# Mutational analysis of an antibody Fv against an HTH OST-type domain

The target was an HTH OST-type domain-containing protein from Unionidae.

Target sequence: MDKQLIKSMLRATLISSKEGLPPNKLLADYEELTGEPLPFKSLGFKSLKEFIESIPDVVEIRRNAAGEILLYAVADETNKHILKLVSNQKWRRARK

Starting Fv, with heavy (HC) and light (LC) chains each numbered sequentially: VH: EVQLVESGGGLVQPGGSLRLSCAASGFTFSRRGMSWVRQAPGKGLEWVSVIKSRGSTNYADSVKGRFTISRHNSKNTLYLQMNSLRAEDTAVYYCARIRYFTLVWGQGTTVTVSS VL: DIVMTQSPSFLSASVGDRVTITCRASQGIRPLALAWYQQKPGKAPKLLIYAARKLESGVPSRFSGSGSGTEFTLTISSLQPEDFATYYCQQTDISFVTTFGQGTKLEIK

Structure prediction before any mutation:
């Protein structure tokens, strides 16, 4: 399992959403994108939370007013431009 | 083993309609984004549409307003409803599963739009 | 929309040759979003390279990918008879909108 590829896929998953993702939606969207479950247990972590906390260069954890966890992409030199474009774009609405 | 089997192709007159189906097996269909791609005779690949696991969609400009992608998760089936068909819609239509920003392809079904 | 342009559109080469096919994007794309496919007549496309340079399982090591920004390459280090096919590059954007290059038909001399 290539940890760097997993981190890249996580960045892609988080960037595809304008808003932060709840952990269960992150898992679902990661699997939709990659065709595989996020393999945090295979990487030696007991929980998704433990794994996410180990990669602060990829994922930022925030809490909303209800105390629910939301996961955000962390800006870096490779994605600053894309994150700025995504934050400024209007998203297409769900259809049918 | 992942399998995607398209059906519902055939000969149709301009202005007509067809519904394509794609039967999926060998993976958890309800958790995967799915796409349609077409290839006109002797031509290259053209993306048509995508549907995410939770139902959001996108379409190529060439088919917007005429084609509708949909899914029935409990039947493991992807659909493409094609209305107001034109001669330029003649192609092999491939069902595809999204993986790593790539596609895992079905076998294709042929749609011919001709008078 | 991002336009993907391949060069050359047609290529003739001999068994054993090193072959390079180029894909140029109309704007910068992330290597993660770039893939290469092989298609033989009457068959569905087959994935060769994903994330610009990652080799798909079961694909011979003579295939490799590289590039970043607007320019990406597929290389066959020693052409084999079974490599006669049409090759496509593909990118997918953050909205899962997908575009393909126009294809490169590789013919063996």
């Amino acid at each position: 399992m290539d940890k760097q590829l997993i981190k890249s896929m996580l960045r892609a998953t988080l960037i595809s959403s304008k808003e932060g993702l709840p952990p269960n939606k992150l898992l679902a969207d990661y699997e939709e994108l990659t065709g595989e479950p996020l393999p945090f247990k295979s990487l030696g972590f007991k929980s998704l939370k433990e794994f996410i906390e180990s990669i602060p260069d990829v994922v930022e954890i925030r809490r909303n007013a209800a105390g629910e966890i939301l996961l955000y992409a962390v800006a870096d030199e490779t994605n600053k431009h894309i994150l700025k474009l995504v934050s400024n774009q209007k998203w297409r609405r769900a259809r049918k | 083993e992942v399998q995607l089997v398209e059906s519902g192709g055939g000969l149709v007159q301009p202005g007509g309609s067809l519904r394509l189906s794609c039967a999926a097996s060998g993976f958890t269909f309800s958790r995967r984004g799915m796409s349609w791609v077409r290839q006109a005779p002797g031509k290259g690949l053209e993306w048509v549409s995508v549907i995410k696991s939770r139902g959001s969609t996108n379409y190529a400009d060439s088919v917007k307003g005429r084609f509708t992608i949909s899914r029935h998760n409990s039947k493991n089936t992807l659909y493409l409803q094609m209305n107001s068909l034109r001669a330029e819609d003649t192609a092999v239509y491939y069902c595809a599963r999204i993986r790593y920003f790539t596609l895992v392809w079905g076998q294709g079904t042929t749609v011919t739009v001709s008078s | 929309d991002i336009v993907m342009t391949q060069s050359p559109s047609f290529l003739s080469a001999s068994v054993g040759d090193r072959v390079t096919i180029t894909c140029r994007a109309s704007q910068g794309i992330r290597p993660l979003a770039l893939a290469w496919y092989q298609q033989k007549p009457g068959k569905a496309p087959k994935l060769l390279i994903y994330a610009a340079r990652k080799l798909e399982s079961g694909v011979p090591s003579r295939f490799s990918g590289s590039g970043s920004g607007t320019e990406f390459t597929l290389t066959i280090s020693s052409l084999q008879p079974e490599d006669f096919a049409t090759y496509y590059c593909q990118q997918t954007d953050i909205s899962f909108v997908t575009t393909f290059g126009q294809g490169t038909k590789l013919e063996i001399k």

All structures and binding effects described here were computed, and none was measured experimentally.

## 1. HC p.Ser53Tyr

HC Ser53, in CDR-H2, hydrogen-bonded to target Glu32 through both backbone and side chain. Tyrosine was modelled in its place and appeared to impair binding, so the starting design remained the running best. The variant could not be positioned reliably; the ring may have been too bulky for this close contact.

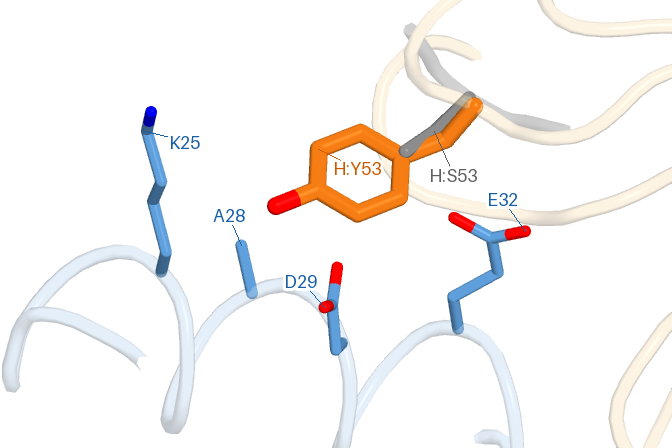
HC p.Ser53Tyr laid onto the earlier pose, with the old side chain gray, the new one orange, and target Lys25, Ala28, Asp29 and Glu32 blue. In every panel, a dashed line is a polar contact in that particular model; a bond that most other predictions lack is treated as absent in the text.

## 2. LC p.Pro31Tyr

LC Pro31, in CDR-L1, had no stable target contact. Its mutation to tyrosine was predicted to enhance affinity, giving a new running best. In a shifted pose, the ring lay against target Arg11 and Ala12, probably covering unused helix surface. HC Phe101 also reached target Met9, although LC Lys54 lost its salt bridge to target Asp2.

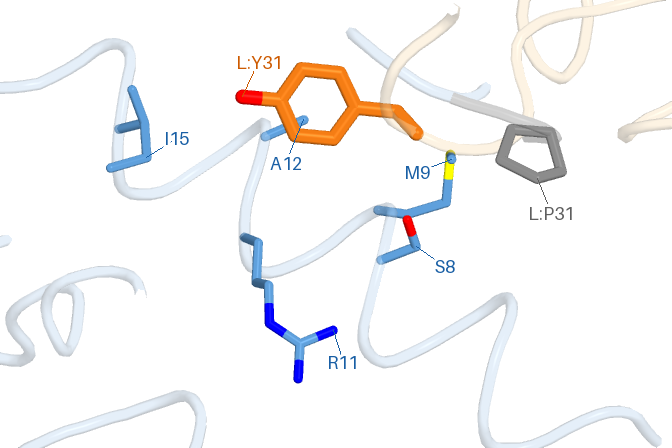
LC p.Pro31Tyr beside target Arg11, Ala12 and Ile15, with the old binder laid onto the new pose.

## 3. LC p.Lys54Tyr

LC Lys54, in CDR-L2, rested against target Asp2 and Leu5. By the model's reckoning, the tyrosine variant bound about as well as the running best, and it was not retained. Tyrosine kept both contacts and hydrogen-bonded to Asp2, but other LC residues lost contacts with the same pair, perhaps cancelling the gain.

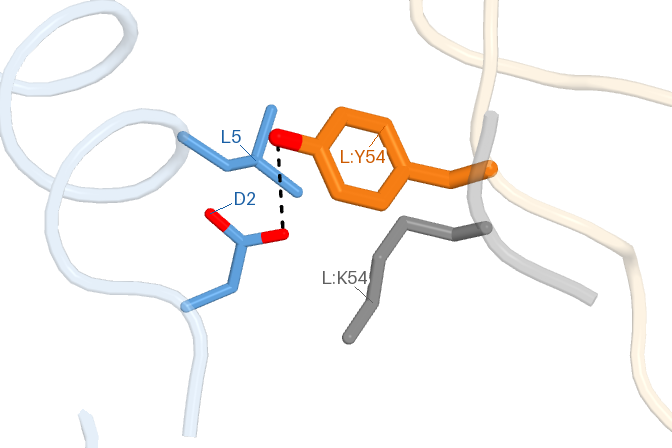
LC p.Lys54Tyr beside target Asp2 and Leu5.

## 4. HC p.Arg54Pro and LC p.Tyr31Val

HC Arg54, in CDR-H2, lay near the like-charged target Lys25, while LC Tyr31 contacted target Arg11 and Ala12. Modelled together, the mutations appeared to impair binding severely and were discarded. No dependable pose emerged. Proline may have distorted its loop, or valine may have lacked the ring's reach.

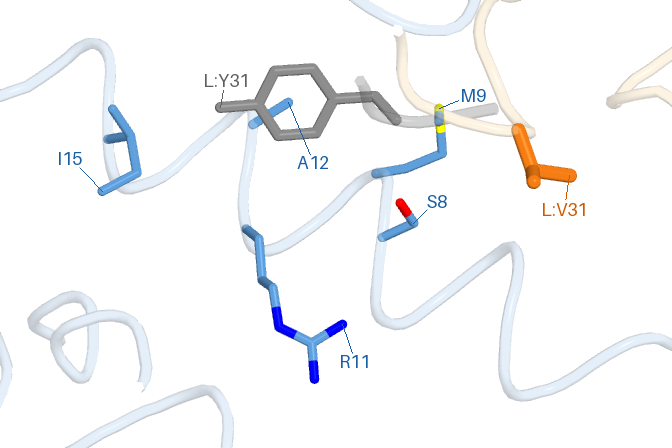
LC p.Tyr31Val laid onto the earlier pose, near target Arg11 and Ala12.

## 5. HC p.Arg54Lys

This mutation kept the positive charge of HC Arg54 near target Lys25. It was predicted to roughly preserve affinity, and the running best stood. Lysine made no lasting contact, while LC Lys54 regained its salt bridge to target Asp2. Any relief of repulsion apparently mattered little.

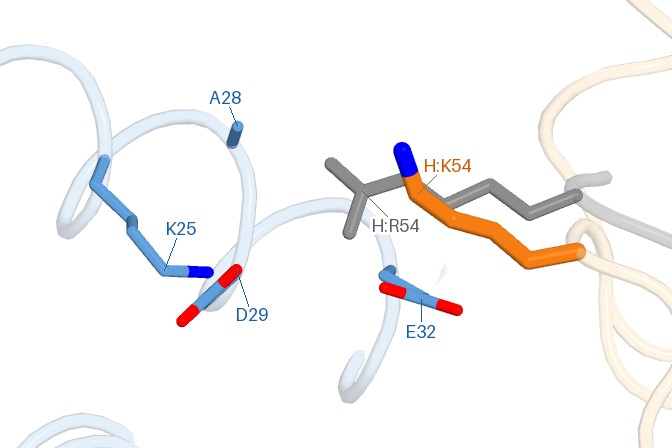
HC p.Arg54Lys near target Lys25, Asp29 and Glu32.

## 6. HC p.Arg99Gly and p.Tyr100Phe; LC p.Tyr31Arg and p.Leu32Phe

In CDR-H3, HC Arg99 formed a salt bridge with target Glu36, and HC Tyr100 contacted target Leu5, Met9, Thr34 and Glu36. LC Tyr31 met target Arg11 and Ala12, and LC Leu32 met target Leu5. The model judged this variant a weaker binder than the running best, and it was dropped. Its pose was uncertain; removing the salt bridge and placing arginine near target Arg11 were both plausible costs.

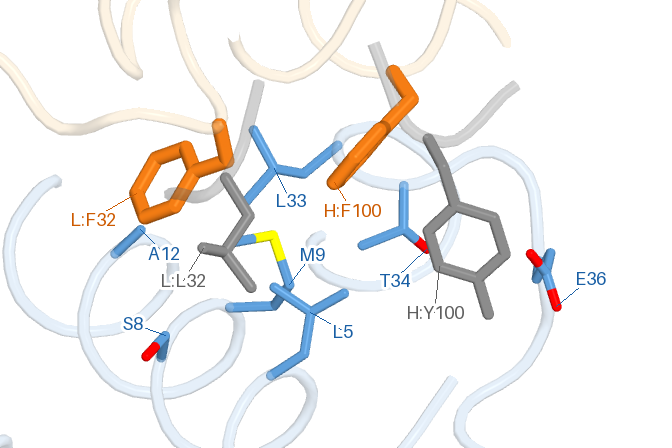
HC p.Tyr100Phe and LC p.Leu32Phe with target Leu5, Met9, Thr34 and Glu36.

## 7. HC p.Lys52Arg, p.Tyr100Leu and p.Thr102Ser; LC p.Lys54Tyr

HC Lys52 only grazed target Glu32, HC Tyr100 contacted target Leu5, Met9, Thr34 and Glu36, and HC Thr102 had no stable partner. LC Lys54 touched target Asp2 and Leu5. When modelled, the combination appeared to enhance binding, and it became the running best.

HC Arg52 formed a salt bridge with target Glu32, and LC Tyr54 hydrogen-bonded to target Asp2. HC Leu100 kept the contacts with target Met9 and Glu36 and a backbone hydrogen bond to Thr34, while HC Ser102 stayed unengaged. Arginine's longer reach may have helped, but no single mutation could be credited.

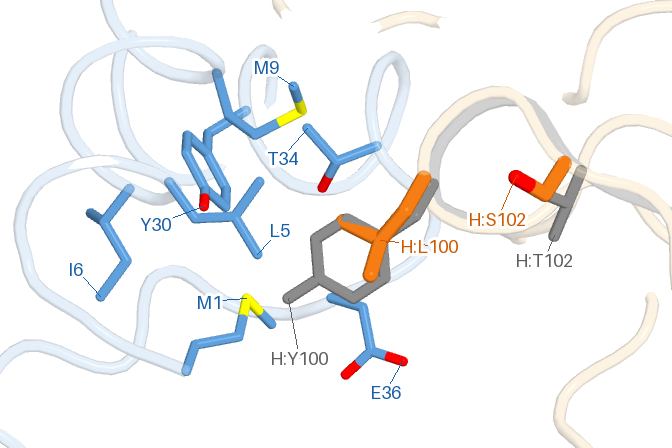
HC p.Tyr100Leu and p.Thr102Ser with target Leu5, Met9, Thr34 and Glu36.

## 8. HC p.Arg52Asn and p.Arg99Asn; LC p.Tyr31Trp and p.Ala51Ile

HC Arg52 and Arg99 paired with target Glu32 and Glu36, respectively. LC Tyr31 contacted target Arg11 and Ala12, and LC Ala51 brushed target Leu5. Compared with the running best, these mutations were predicted to reduce affinity greatly, and none was kept.

Both salt bridges vanished, as did one between HC Arg32 and target Glu31. LC Trp31 met target Ala12 and Ile15, and LC Ile51 met target Leu5 and Met9, but nonpolar contact apparently could not replace the charge pairing.

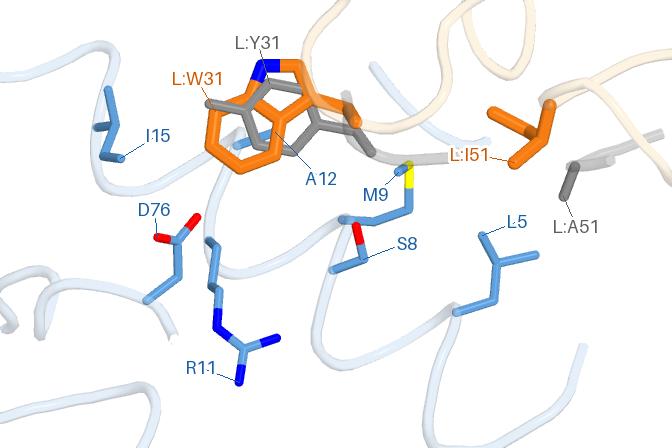
LC p.Tyr31Trp and p.Ala51Ile with target Leu5, Met9, Ala12 and Ile15.

## 9. HC p.Phe101Leu

HC Phe101, in CDR-H3, sat against target Met9, Ala12 and Leu33. By the model's reckoning, the leucine variant bound more weakly than the running best, so phenylalanine stayed. Leucine reached only Leu33, suggesting that the larger ring was needed to span this hydrophobic patch.

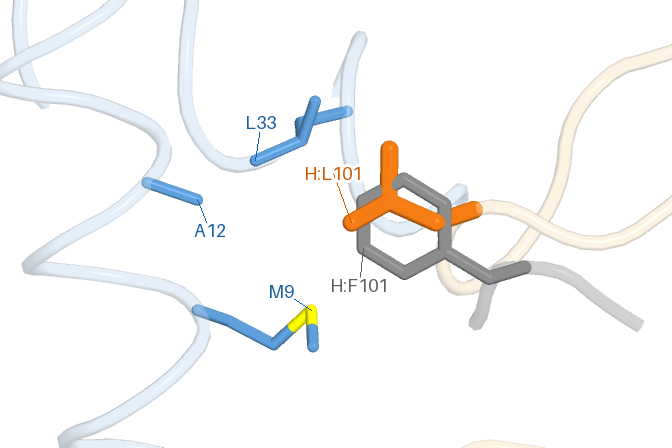
HC p.Phe101Leu with target Met9, Ala12 and Leu33.

## 10. HC p.Arg99Ser

HC Arg99 lay along target Glu36 and formed a salt bridge with it. Serine was modelled here, appeared to impair binding severely, and was rejected. Although no reliable pose was obtained, this isolated mutation suggested that a long, positive side chain mattered opposite Glu36.

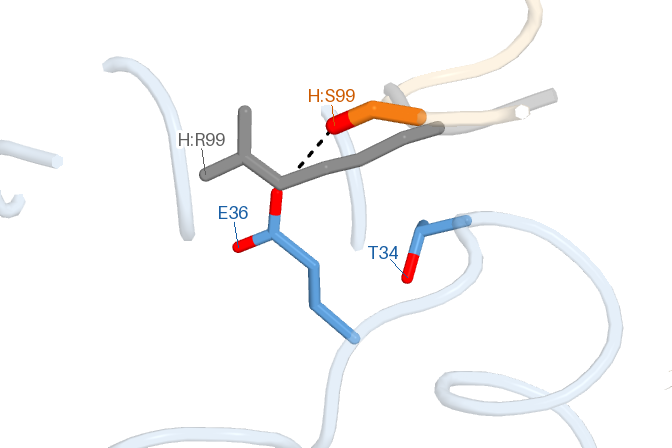
HC p.Arg99Ser with target Thr34 and Glu36.

## 11. LC p.Arg30Tyr and p.Tyr54Gly

LC Arg30, in CDR-L1, contacted target Ile82, while LC Tyr54 engaged target Asp2 and Leu5. The mutations were predicted to reduce affinity sharply and were not retained. In a shifted pose, LC Tyr30 touched target Ala12 and Ile82 and hydrogen-bonded to the target Ser8 backbone, whereas LC Gly54 had no stable contact. Losing either the arginine's charge or the ring at position 54 could have been responsible.

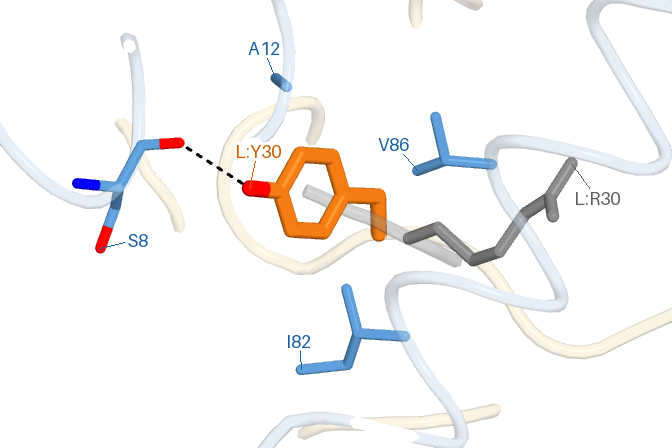
LC p.Arg30Tyr near target Ser8, Ala12 and Ile82, with the old binder laid onto the new pose.

## 12. HC p.Arg31Leu; LC p.Tyr50Trp, p.Arg53Lys and p.Tyr54Asn

HC Arg31, in CDR-H1, formed a salt bridge with target Glu31. LC Tyr50, a framework residue, grazed target Leu5, LC Arg53 grazed target Gln4, and LC Tyr54 engaged target Asp2 and Leu5. The model rated this variant a far weaker binder than the running best, which stood. It could not be placed with confidence, so the loss of the charge facing Glu31 was only one possible cause.

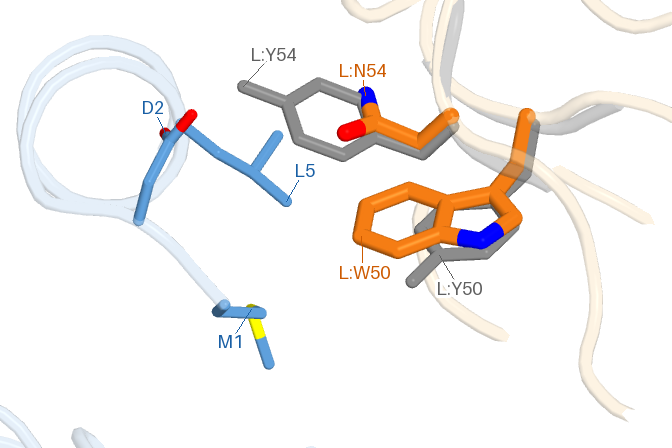
LC p.Tyr54Asn and p.Tyr50Trp laid onto the earlier pose, near target Met1, Asp2 and Leu5.

## 13. LC p.Arg30Glu

LC Arg30 rested on target Ile82. The modelled charge reversal appeared to impair binding severely and was discarded. Glutamate still touched Ile82, but the pose shifted, separating LC Tyr31 from target Arg11 and HC Arg54 from target Glu32. The local contact did not explain the loss; longer-range electrostatics may have contributed.

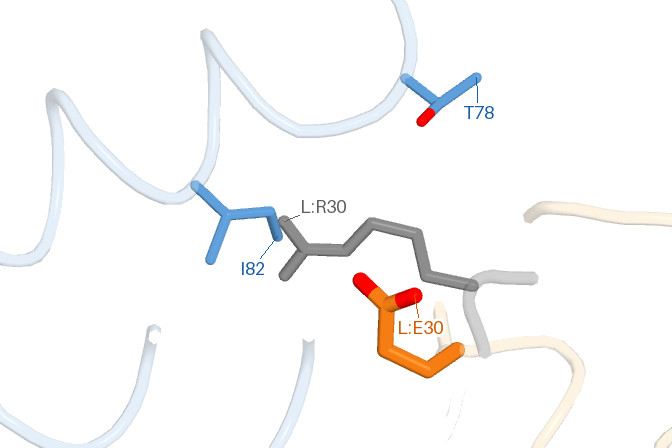
LC p.Arg30Glu with target Thr78 and Ile82.

## 14. HC p.Arg32His and LC p.Ile94Leu

HC Arg32 paired with target Glu31 and hydrogen-bonded to the target Gly35 backbone. LC Ile94, in CDR-L3, only skimmed target Ala12, Ser16 and Leu33. Together, the mutations were predicted to enhance affinity, and both entered the running best.

Histidine gave up the salt bridge but kept the hydrogen bond, while HC Arg31 gained contact with target Glu31. Leucine settled against target Ala12 and Leu33, possibly because its branching fitted better, although neither mutation was tested alone.

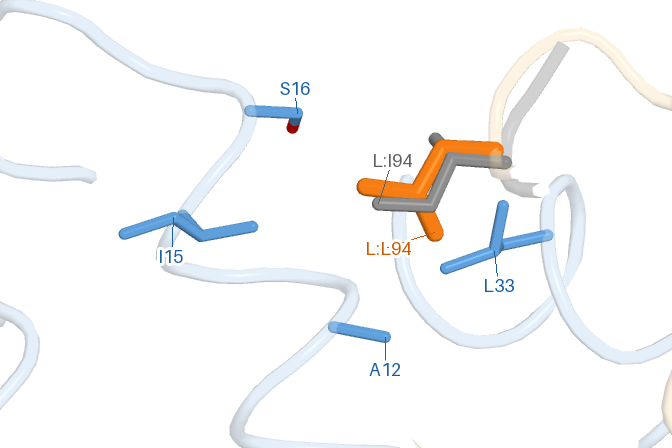
LC p.Ile94Leu with target Ala12, Ile15, Ser16 and Leu33.

## 15. HC p.Phe101Leu

In the new background, HC Phe101 contacted target Met9 and Leu33. By the model's reckoning, the leucine variant was a weaker binder than the running best, and it was set aside. The pose shifted and leucine kept only Leu33, again suggesting that reaching Met9 mattered.

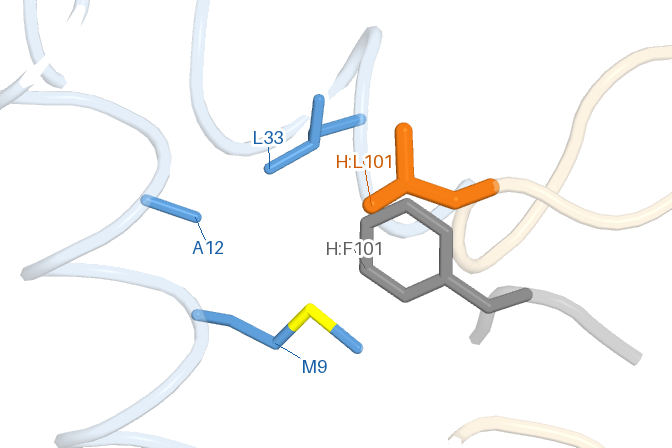
HC p.Phe101Leu beside target Met9, Ala12 and Leu33.

## 16. HC p.Arg31Ser and p.Phe101Leu

HC Arg31 formed a salt bridge with target Glu31 and touched target Gly35 and Pro37, while HC Phe101 spanned target Met9 and Leu33. Modelled jointly, the mutations appeared to impair binding severely and were rejected. Serine touched only Glu31, without charge pairing, and leucine only Leu33. The loss exceeded that from p.Phe101Leu alone, implying that HC Arg31 contributed in its own right.

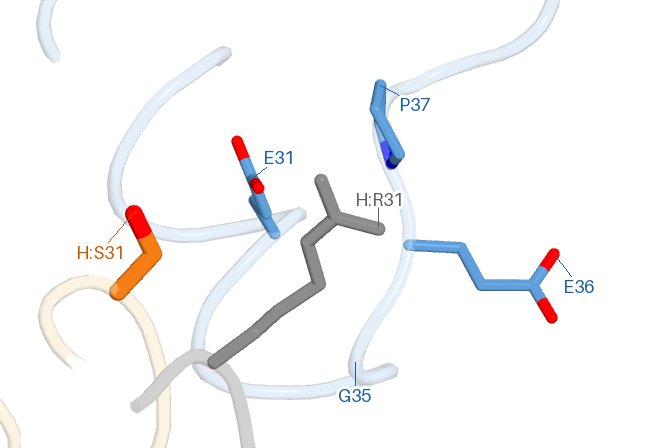
HC p.Arg31Ser with target Glu31, Gly35 and Pro37.

## The overall best design and the target's preferences

Variant 14 was the overall best, with predicted binding far better than that of the starting design and a moderately confident interface. It carried HC p.Arg32His, p.Lys52Arg, p.Tyr100Leu and p.Thr102Ser, with LC p.Pro31Tyr, p.Lys54Tyr and p.Ile94Leu.

Final sequences: VH: EVQLVESGGGLVQPGGSLRLSCAASGFTFSRHGMSWVRQAPGKGLEWVSVIRSRGSTNYADSVKGRFTISRHNSKNTLYLQMNSLRAEDTAVYYCARIRLFSLVWGQGTTVTVSS VL: DIVMTQSPSFLSASVGDRVTITCRASQGIRYLALAWYQQKPGKAPKLLIYAARYLESGVPSRFSGSGSGTEFTLTISSLQPEDFATYYCQQTDLSFVTTFGQGTKLEIK

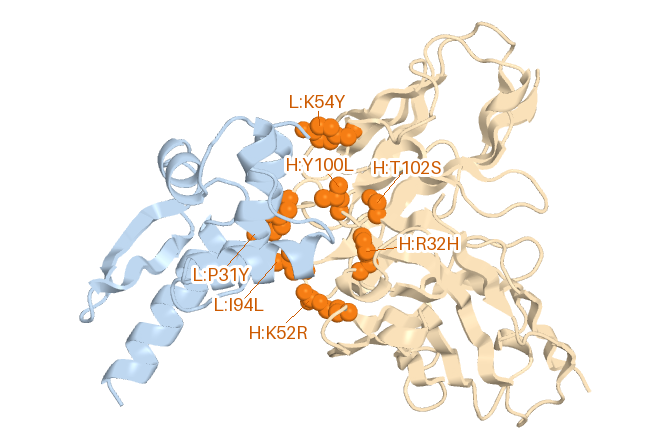
The final complex, with the target pale blue, the binder pale orange, and side chains differing from the start as orange spheres.

The predictions favored arginines facing the target's acidic residues: HC Arg31 at Glu31, HC Arg52 at Glu32 and, most clearly, HC Arg99 at Glu36. HC Arg54 paired with target Asp29, although lysine had been tolerated there earlier. On the nonpolar surface formed by target Met9, Ala12, Ile15 and Leu33, they favored the rings of HC Phe101 and LC Tyr31. Leucine at HC 100 and LC 94, and tyrosine at LC 54, accompanied gains only in combinations.

The predictions argued against shortening and neutralizing HC Arg31 or Arg99, shrinking HC Phe101, placing a bulky ring at HC 53, or introducing a negative charge at LC 30.